# Designing a nanobody against a bacterial Clp ATPase domain

The target is a bacterial protein containing a Clp ATPase C-terminal domain, and the sequence here may cover only one domain. The binding site is mostly helical, with hydrophobic, acidic and basic side chains.

Target sequence: MDELRRHFRPEFLNRIDDVVLFKPLTMPEIERVVDLLTEDLRHRLADRRLDLRLTEAARRHIADQGFDPVYGARPLRRFIQREVETRIGRALLAGDIADGSTVTADAEAGHLTIHIAEPAAAAPHAPH

Starting nanobody: QVQLVESGGGLVQAGGSLRLSCAASGRTSSGLTMGWFRQAPGKERESVAAIFTLGGSTHYADSVKGRFTISRDNSKNTVYLQMNSLKPEDTAVYYCAASMLPYTVAPEDMDYWGQGTQVTVSS

Predicted structure:
Amino acid sequence: MDELRRHFRPEFLNRIDDVVLFKPLTMPEIERVVDLLTEDLRHRLADRRLDLRLTEAARRHIADQGFDPVYGARPLRRFIQREVETRIGRALLAGDIADGSTVTADAEAGHLTIHIAEPAAAAPHAPH
Amino acid sequence: QVQLVESGGGLVQAGGSLRLSCAASGRTSSGLTMGWFRQAPGKERESVAAIFTLGGSTHYADSVKGRFTISRDNSKNTVYLQMNSLKPEDTAVYYCAASMLPYTVAPEDMDYWGQGTQVTVSS
Repeated sequence: MDELRRHFRPEFLNRIDDVVLFKPLTMPEIERVVDLLTEDLRHRLADRRLDLRLTEAARRHIADQGFDPVYGARPLRRFIQREVETRIGRALLAGDIADGSTVTADAEAGHLTIHIAEPAAAAPHAPH
Repeated sequence: QVQLVESGGGLVQAGGSLRLSCAASGRTSSGLTMGWFRQAPGKERESVAAIFTLGGSTHYADSVKGRFTISRDNSKNTVYLQMNSLKPEDTAVYYCAASMLPYTVAPEDMDYWGQGTQVTVSS
């Protein structure tokens, strides 16, 4: 243990020690983790009056970041924090996001993209 | 948002039993890990027991194995900790926690925490 502490970061050792017996997650299980993490983010963004949408391509791209047998599902959380939450947070600080905006996460050419659209005045259907 | 509310703490003599409850509200589904942690004065918060949604398995700290049992009632969205054969060293504030990550007992992975309930075991 002491030699491991000398060659690894404390958080890495803590993750190994804190990881209960893990089986590789199946893709459906990884997708369930992605769905839970993105639903949690959607609720937090709704508190800031933002509507989060993910395309199927984005969902699959996030899931492809995958489960790590050593680090568990933490890579998925870190990926979402870096690629979605941080980019939205920067746009909020810059004043670029109006209340009611839709934030769409999509994936193109192996990269996650974030689109922010203000709420358009939706044209109602013709008068009823 | 998930709110976690613990109950069932109190004062008990050594050798006695307590049953803690953790009611989750806000969403109908819990995370993929729910568990109990405890913190005694001057000590770090430590994992006590966890129950995992994906495999239905449980985990216990070595110090409580055979004495404590974690269980879940999905119809009430409630997690329980049955504590038997209590010892003075079990005295602590007990916290319910939940994570959207599977198979974790790390406090830093927990997304939601209850306010805690005091358990005091007298000799």

Numbering runs sequentially along each chain rather than by an antibody scheme. All structures are predictions, and every effect on binding is computed from them rather than measured.

The binder starts out touching the target mainly through its CDR3 loop, with smaller contacts from CDR1 and CDR2. Each mutant carries replacements in the binder and is compared with the working design, the best so far.

## Asp109→Trp and Tyr112→Lys

This CDR3 mutant ranks far worse and is dropped. Asp109 forms a salt bridge with target Arg74 and a backbone hydrogen bond with target Arg77, while Tyr112 hydrogen-bonds to target Asp40. The mutant has no reliable predicted placement. Bulky, neutral tryptophan cannot keep the salt bridge, but either replacement could be responsible.

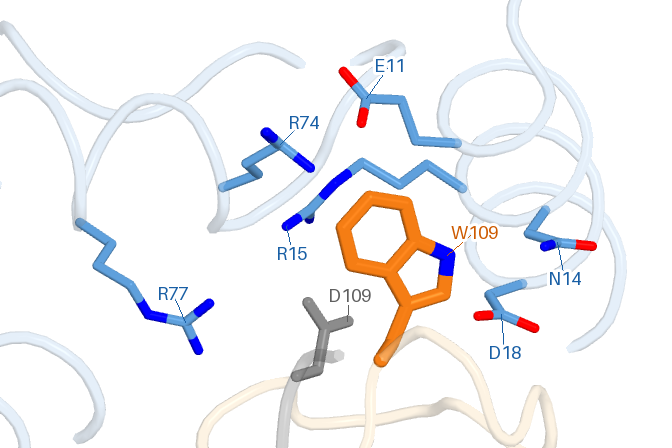
Asp109→Trp near target Arg74 and Arg77, with the old side chain gray, the new one orange and target residues blue. Here and below, any dashes link polar atoms that lie close in one sampled model; the discussion ignores those that don't recur across predictions.

## Leu101→Asp

Aspartate at this CDR3 position ranks far worse, so leucine stays. Leu101 rests against target Ala73 and Arg74, whereas the mutant finds no convincing fit. Despite the nearby arginine, the position probably needs a nonpolar side chain, since burying a carboxylate is costly.

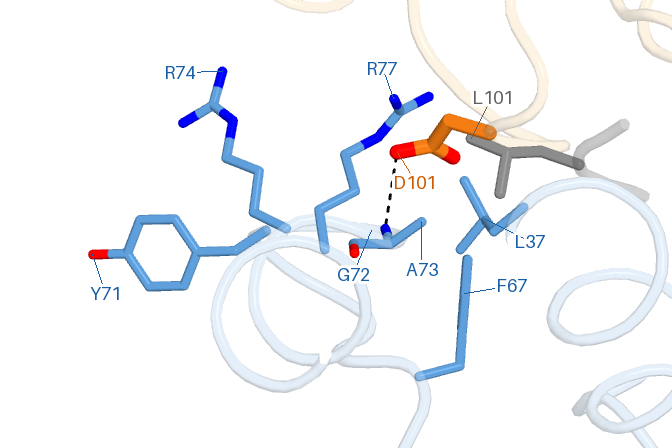
Leu101→Asp among target Leu37, Ala73, Arg74 and Arg77.

## Met100→Glu and Leu101→Ile

The pair ranks far worse and is discarded. Met100 in CDR3 lies against target Leu36, Leu37 and Asp40, but the new contacts are uncertain. Glutamate may repel that aspartate, and isoleucine, branched nearer the backbone, may fit poorly against target Ala73 and Arg74.

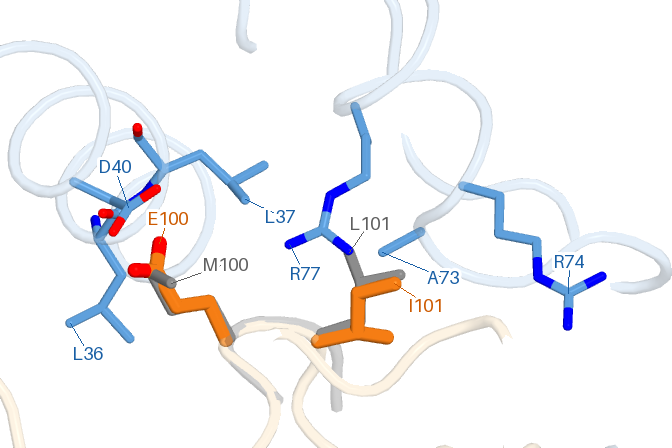
Met100→Glu and Leu101→Ile, overlaid on the earlier pose, with target Leu37, Asp40 and Ala73.

## Thr104→Asp and Asp111→Thr

These CDR3 replacements rank far worse, leaving the working design unchanged. Thr104 has no stable partner, while Asp111 forms a salt bridge with target Arg77. The mutant cannot be placed with confidence. Losing that charge pair is a plausible cause, though it is not tested alone.

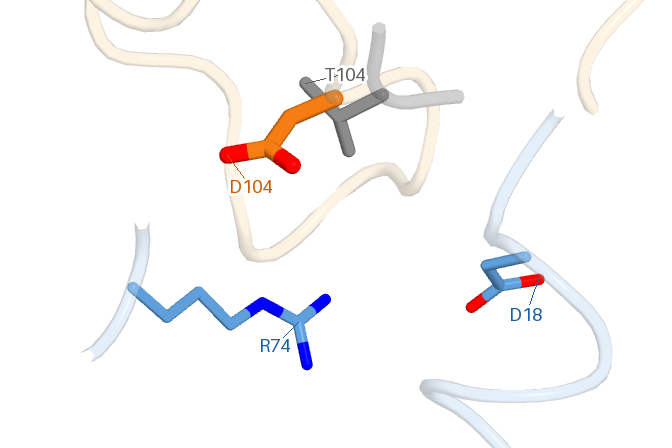
Thr104→Asp, overlaid on the earlier pose, with target Asp18 and Arg74.

## Phe52→Ile and Tyr112→Phe

This mutant ranks worse and is set aside. Its position on the target is uncertain. Phe112 lacks the hydroxyl that presumably bonds Tyr112 to target Asp40. Phe52 in CDR2 makes no lasting target contact, but might support the binder's loops.

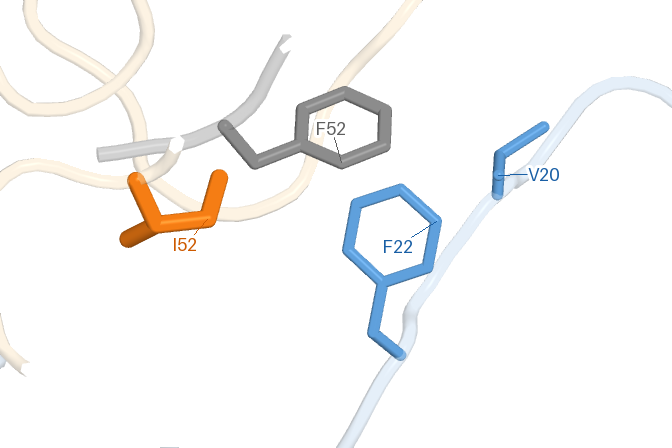
Phe52→Ile with target Val20 and Phe22.

## Phe52→Asn and Tyr103→Ile

Together these rank far worse, and neither is kept. Tyr103 in CDR3 leans on target Leu25, and no dependable complex emerges for the mutant. Isoleucine may lack the ring's reach, or polar asparagine may unsettle CDR2.

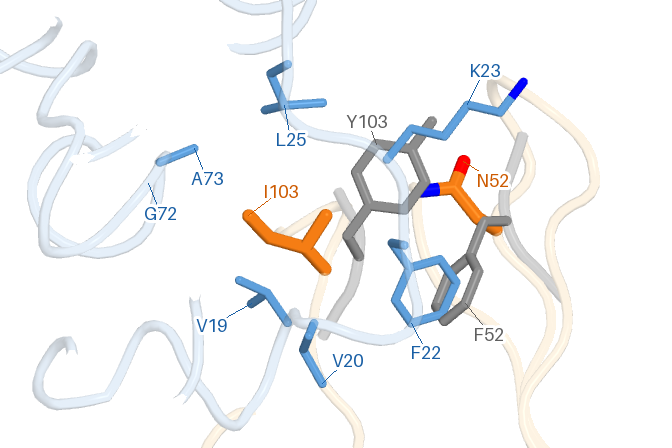
Phe52→Asn and Tyr103→Ile with target Val20, Phe22 and Leu25.

## Thr104→Asp and Asp109→Glu

This mutant ranks better and becomes the working design. Asp104 gains a salt bridge to target Arg74. Glu109 keeps its predecessor's contacts and, one methylene longer, adds salt bridges to target Arg77 and Arg78. Fuller pairing with these arginines seems to outweigh a lost contact between binder Leu32 and target Val33.

Neither replacement can take sole credit. However, Asp104 is tolerated here, which points to Asp111→Thr as the likelier problem in the earlier pair.

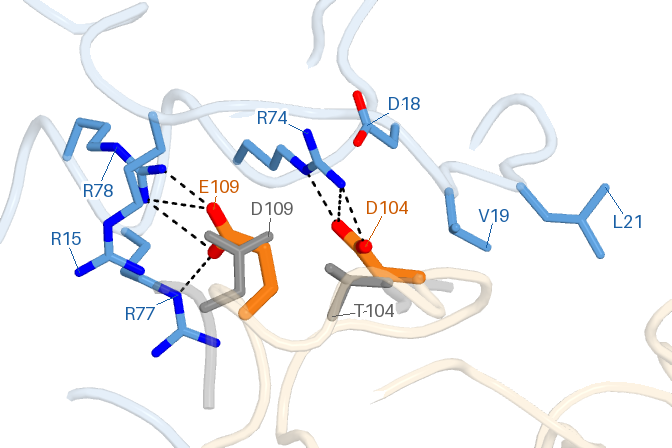
Thr104→Asp and Asp109→Glu with target Arg74, Arg77 and Arg78.

## Thr53→Val and Met100→Leu

The combination ranks better, and both replacements carry forward. In CDR2, Val53 grazes target Arg32, where threonine has no regular contact. Leu100 keeps methionine's contacts with target Leu37 and Asp40 but gives up target Leu36. The less flexible leucine may sit more snugly, although the contacts do not clearly explain the gain.

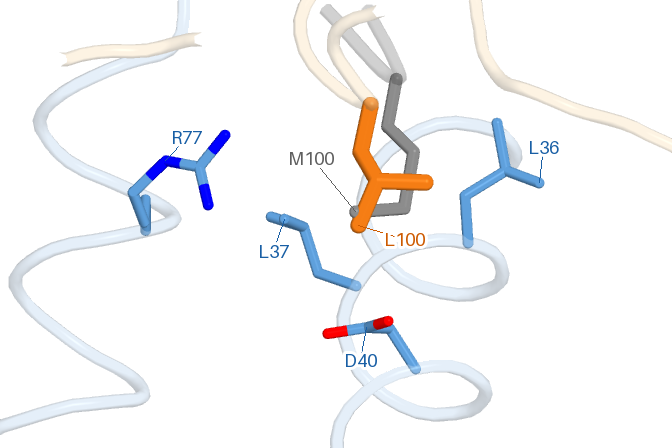
Met100→Leu with target Leu36, Leu37 and Asp40.

## Ser29→Ala

Alanine at this CDR1 position ranks worse, so serine remains. A faint contact with target Leu36 disappears. Binder Arg27, Leu32 and Pro102 also lose contact with target His43, Leu36 and Ala73, respectively. The serine hydroxyl may help position CDR1 in this particular design.

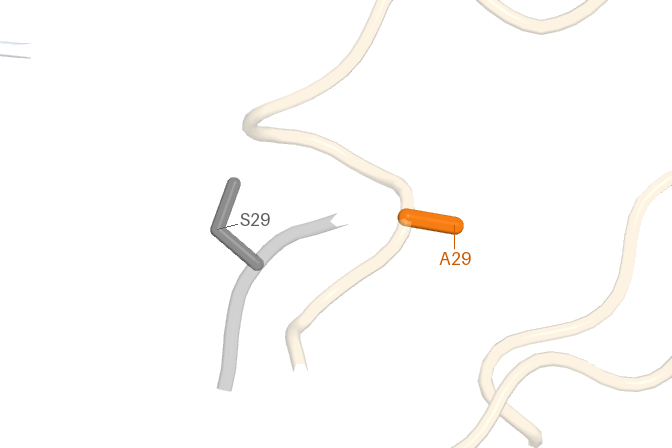
Ser29→Ala, with the old binder overlaid on the new pose.

## Leu100→Met and Asp104→Glu

This mutant ranks far worse and is rejected. Met100 touches target Leu36 and Leu37 but loses target Asp40, Glu104 still pairs with target Arg74, and the binder shifts. The longer side chains may favor a poorer overall arrangement even though the salt bridge survives.

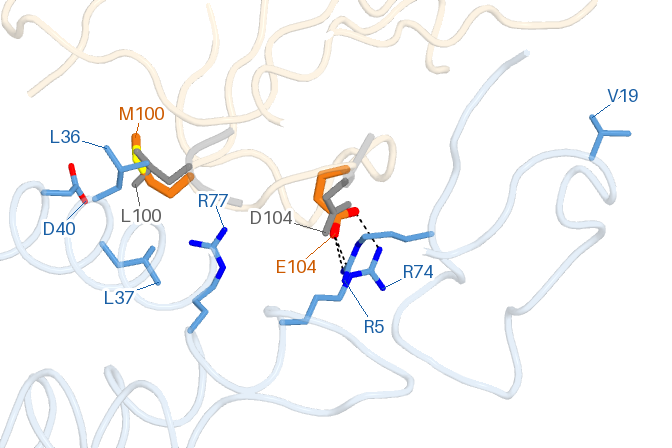
Leu100→Met and Asp104→Glu with target Leu36, Leu37, Asp40 and Arg74.

## Pro102→Phe and Ala106→Asp

With these CDR3 replacements the design ranks far worse, and both are dropped. Pro102 nestles against target Val33 and Ala73, while Ala106 only brushes target Arg74. The mutant has no trustworthy placement. Phenylalanine may crowd the site or loosen a loop shaped by proline, though the added charge could also matter.

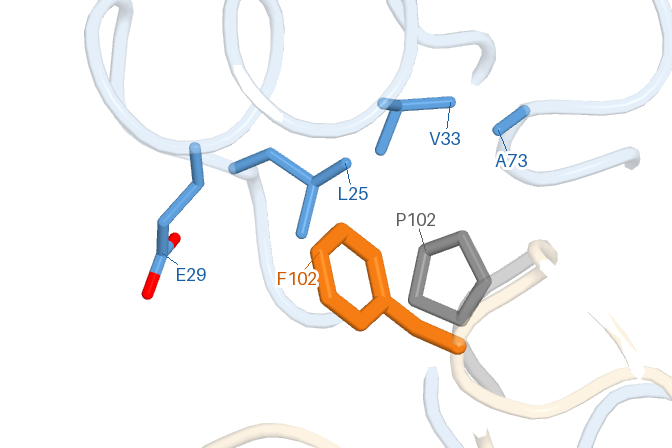
Pro102→Phe, overlaid on the earlier pose, with target Leu25, Val33 and Ala73.

## Gly55→Asp

This CDR2 replacement ranks better and joins the working design. Neither glycine nor aspartate touches the target consistently, but the binder's neighboring Leu54 now reaches target Arg32. The benefit is probably indirect, perhaps through a less flexible loop.

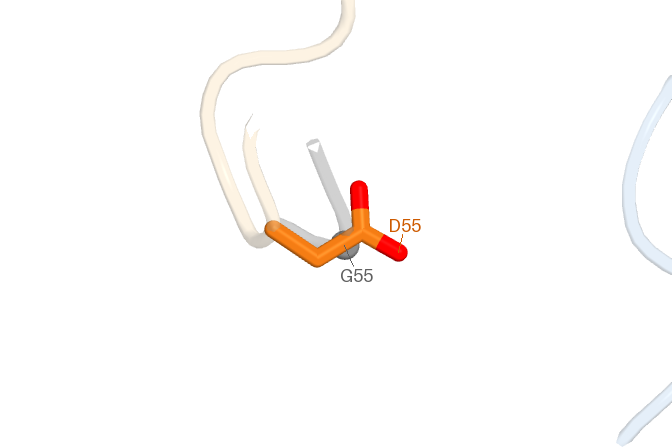
Gly55→Asp in close-up.

## Ser29→Ala and Glu108→Asp

The mutant ranks about the same, so the working design stands. Ala29 again loses the light touch on target Leu36, and neither acid at CDR3 position 108 has a steady partner. The earlier cost of Ala29 may depend on context or be offset by Asp108; the contacts do not say which.

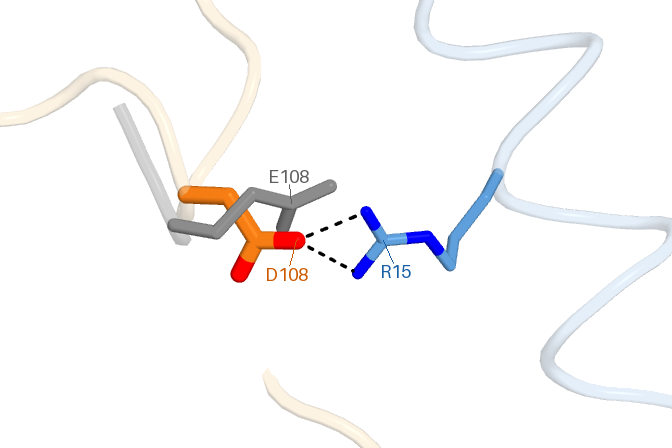
Glu108→Asp with target Arg15.

## Pro102→Glu and Tyr103→Ile

This pair ranks far worse and is not retained. In the working design, Pro102 touches target Leu25, Val33 and Ala73, and Tyr103 covers target Leu21 and Leu25. The mutant's contacts cannot be assigned reliably. A charge and a smaller neighbor probably suit this hydrophobic surface poorly.

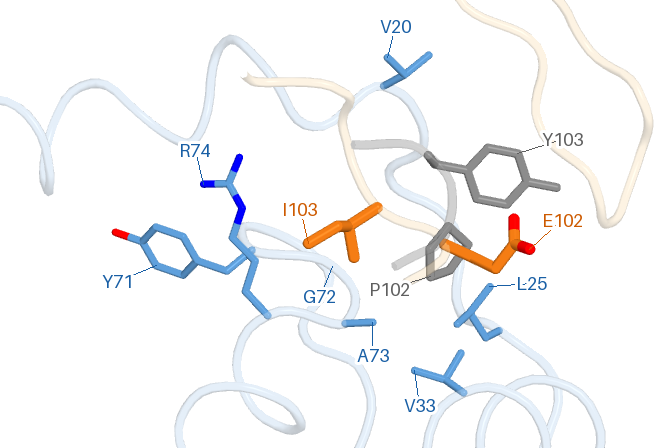
Pro102→Glu and Tyr103→Ile, overlaid on the earlier pose, with target Leu25, Val33 and Ala73.

## Ser29→Leu and Leu101→Val

The result ranks far worse, and neither replacement is adopted. Leu101 spans target Leu37, Ala73, Arg74 and Arg77, of which valine reaches only Ala73. Binder Pro102 loses target Leu25 and Ala73, and binder Tyr103 loses target Leu21. Valine appears too short to seat CDR3, although Leu29, which loses serine's touch on target Leu36, may contribute.

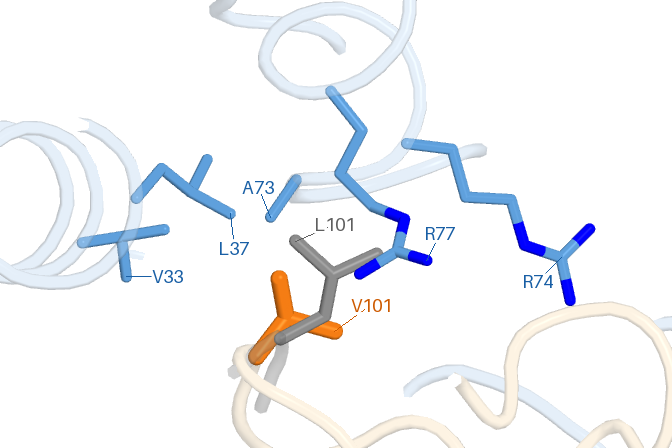
Leu101→Val with target Leu37, Ala73, Arg74 and Arg77.

## The best design

The best design carries Thr53→Val, Gly55→Asp, Met100→Leu, Thr104→Asp and Asp109→Glu. It ranks far better than the start, and its interface is predicted with confidence.

Final sequence: QVQLVESGGGLVQAGGSLRLSCAASGRTSSGLTMGWFRQAPGKERESVAAIFVLDGSTHYADSVKGRFTISRDNSKNTVYLQMNSLKPEDTAVYYCAASLLPYDVAPEEMDYWGQGTQVTVSS

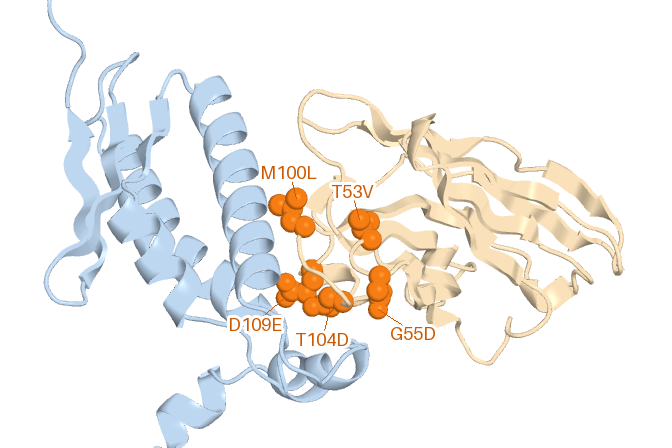
The whole final complex, with the target pale blue, the binder pale orange and side chains that differ from the start as orange spheres.

## What this target wants from a binder

The predictions favor a hydrophobic CDR3 core, with binder Leu100, Leu101, Pro102 and Tyr103 covering target Leu21, Leu25, Val33, Leu37 and Ala73. Beside it they favor acids, with binder Asp104, Glu109 and Asp111 engaging the target's cluster of Arg74, Arg77 and Arg78. At the edges, binder Tyr112 hydrogen-bonds to target Asp40, binder Leu32 and Leu54 add packing, and binder Asp55 seems to help indirectly.

They disfavor charge in the hydrophobic core, most clearly at binder position 101. Paired replacements give less direct evidence against shortening Leu101, exchanging Pro102 or Tyr103, lengthening Asp104, or removing the acids at positions 109 and 111.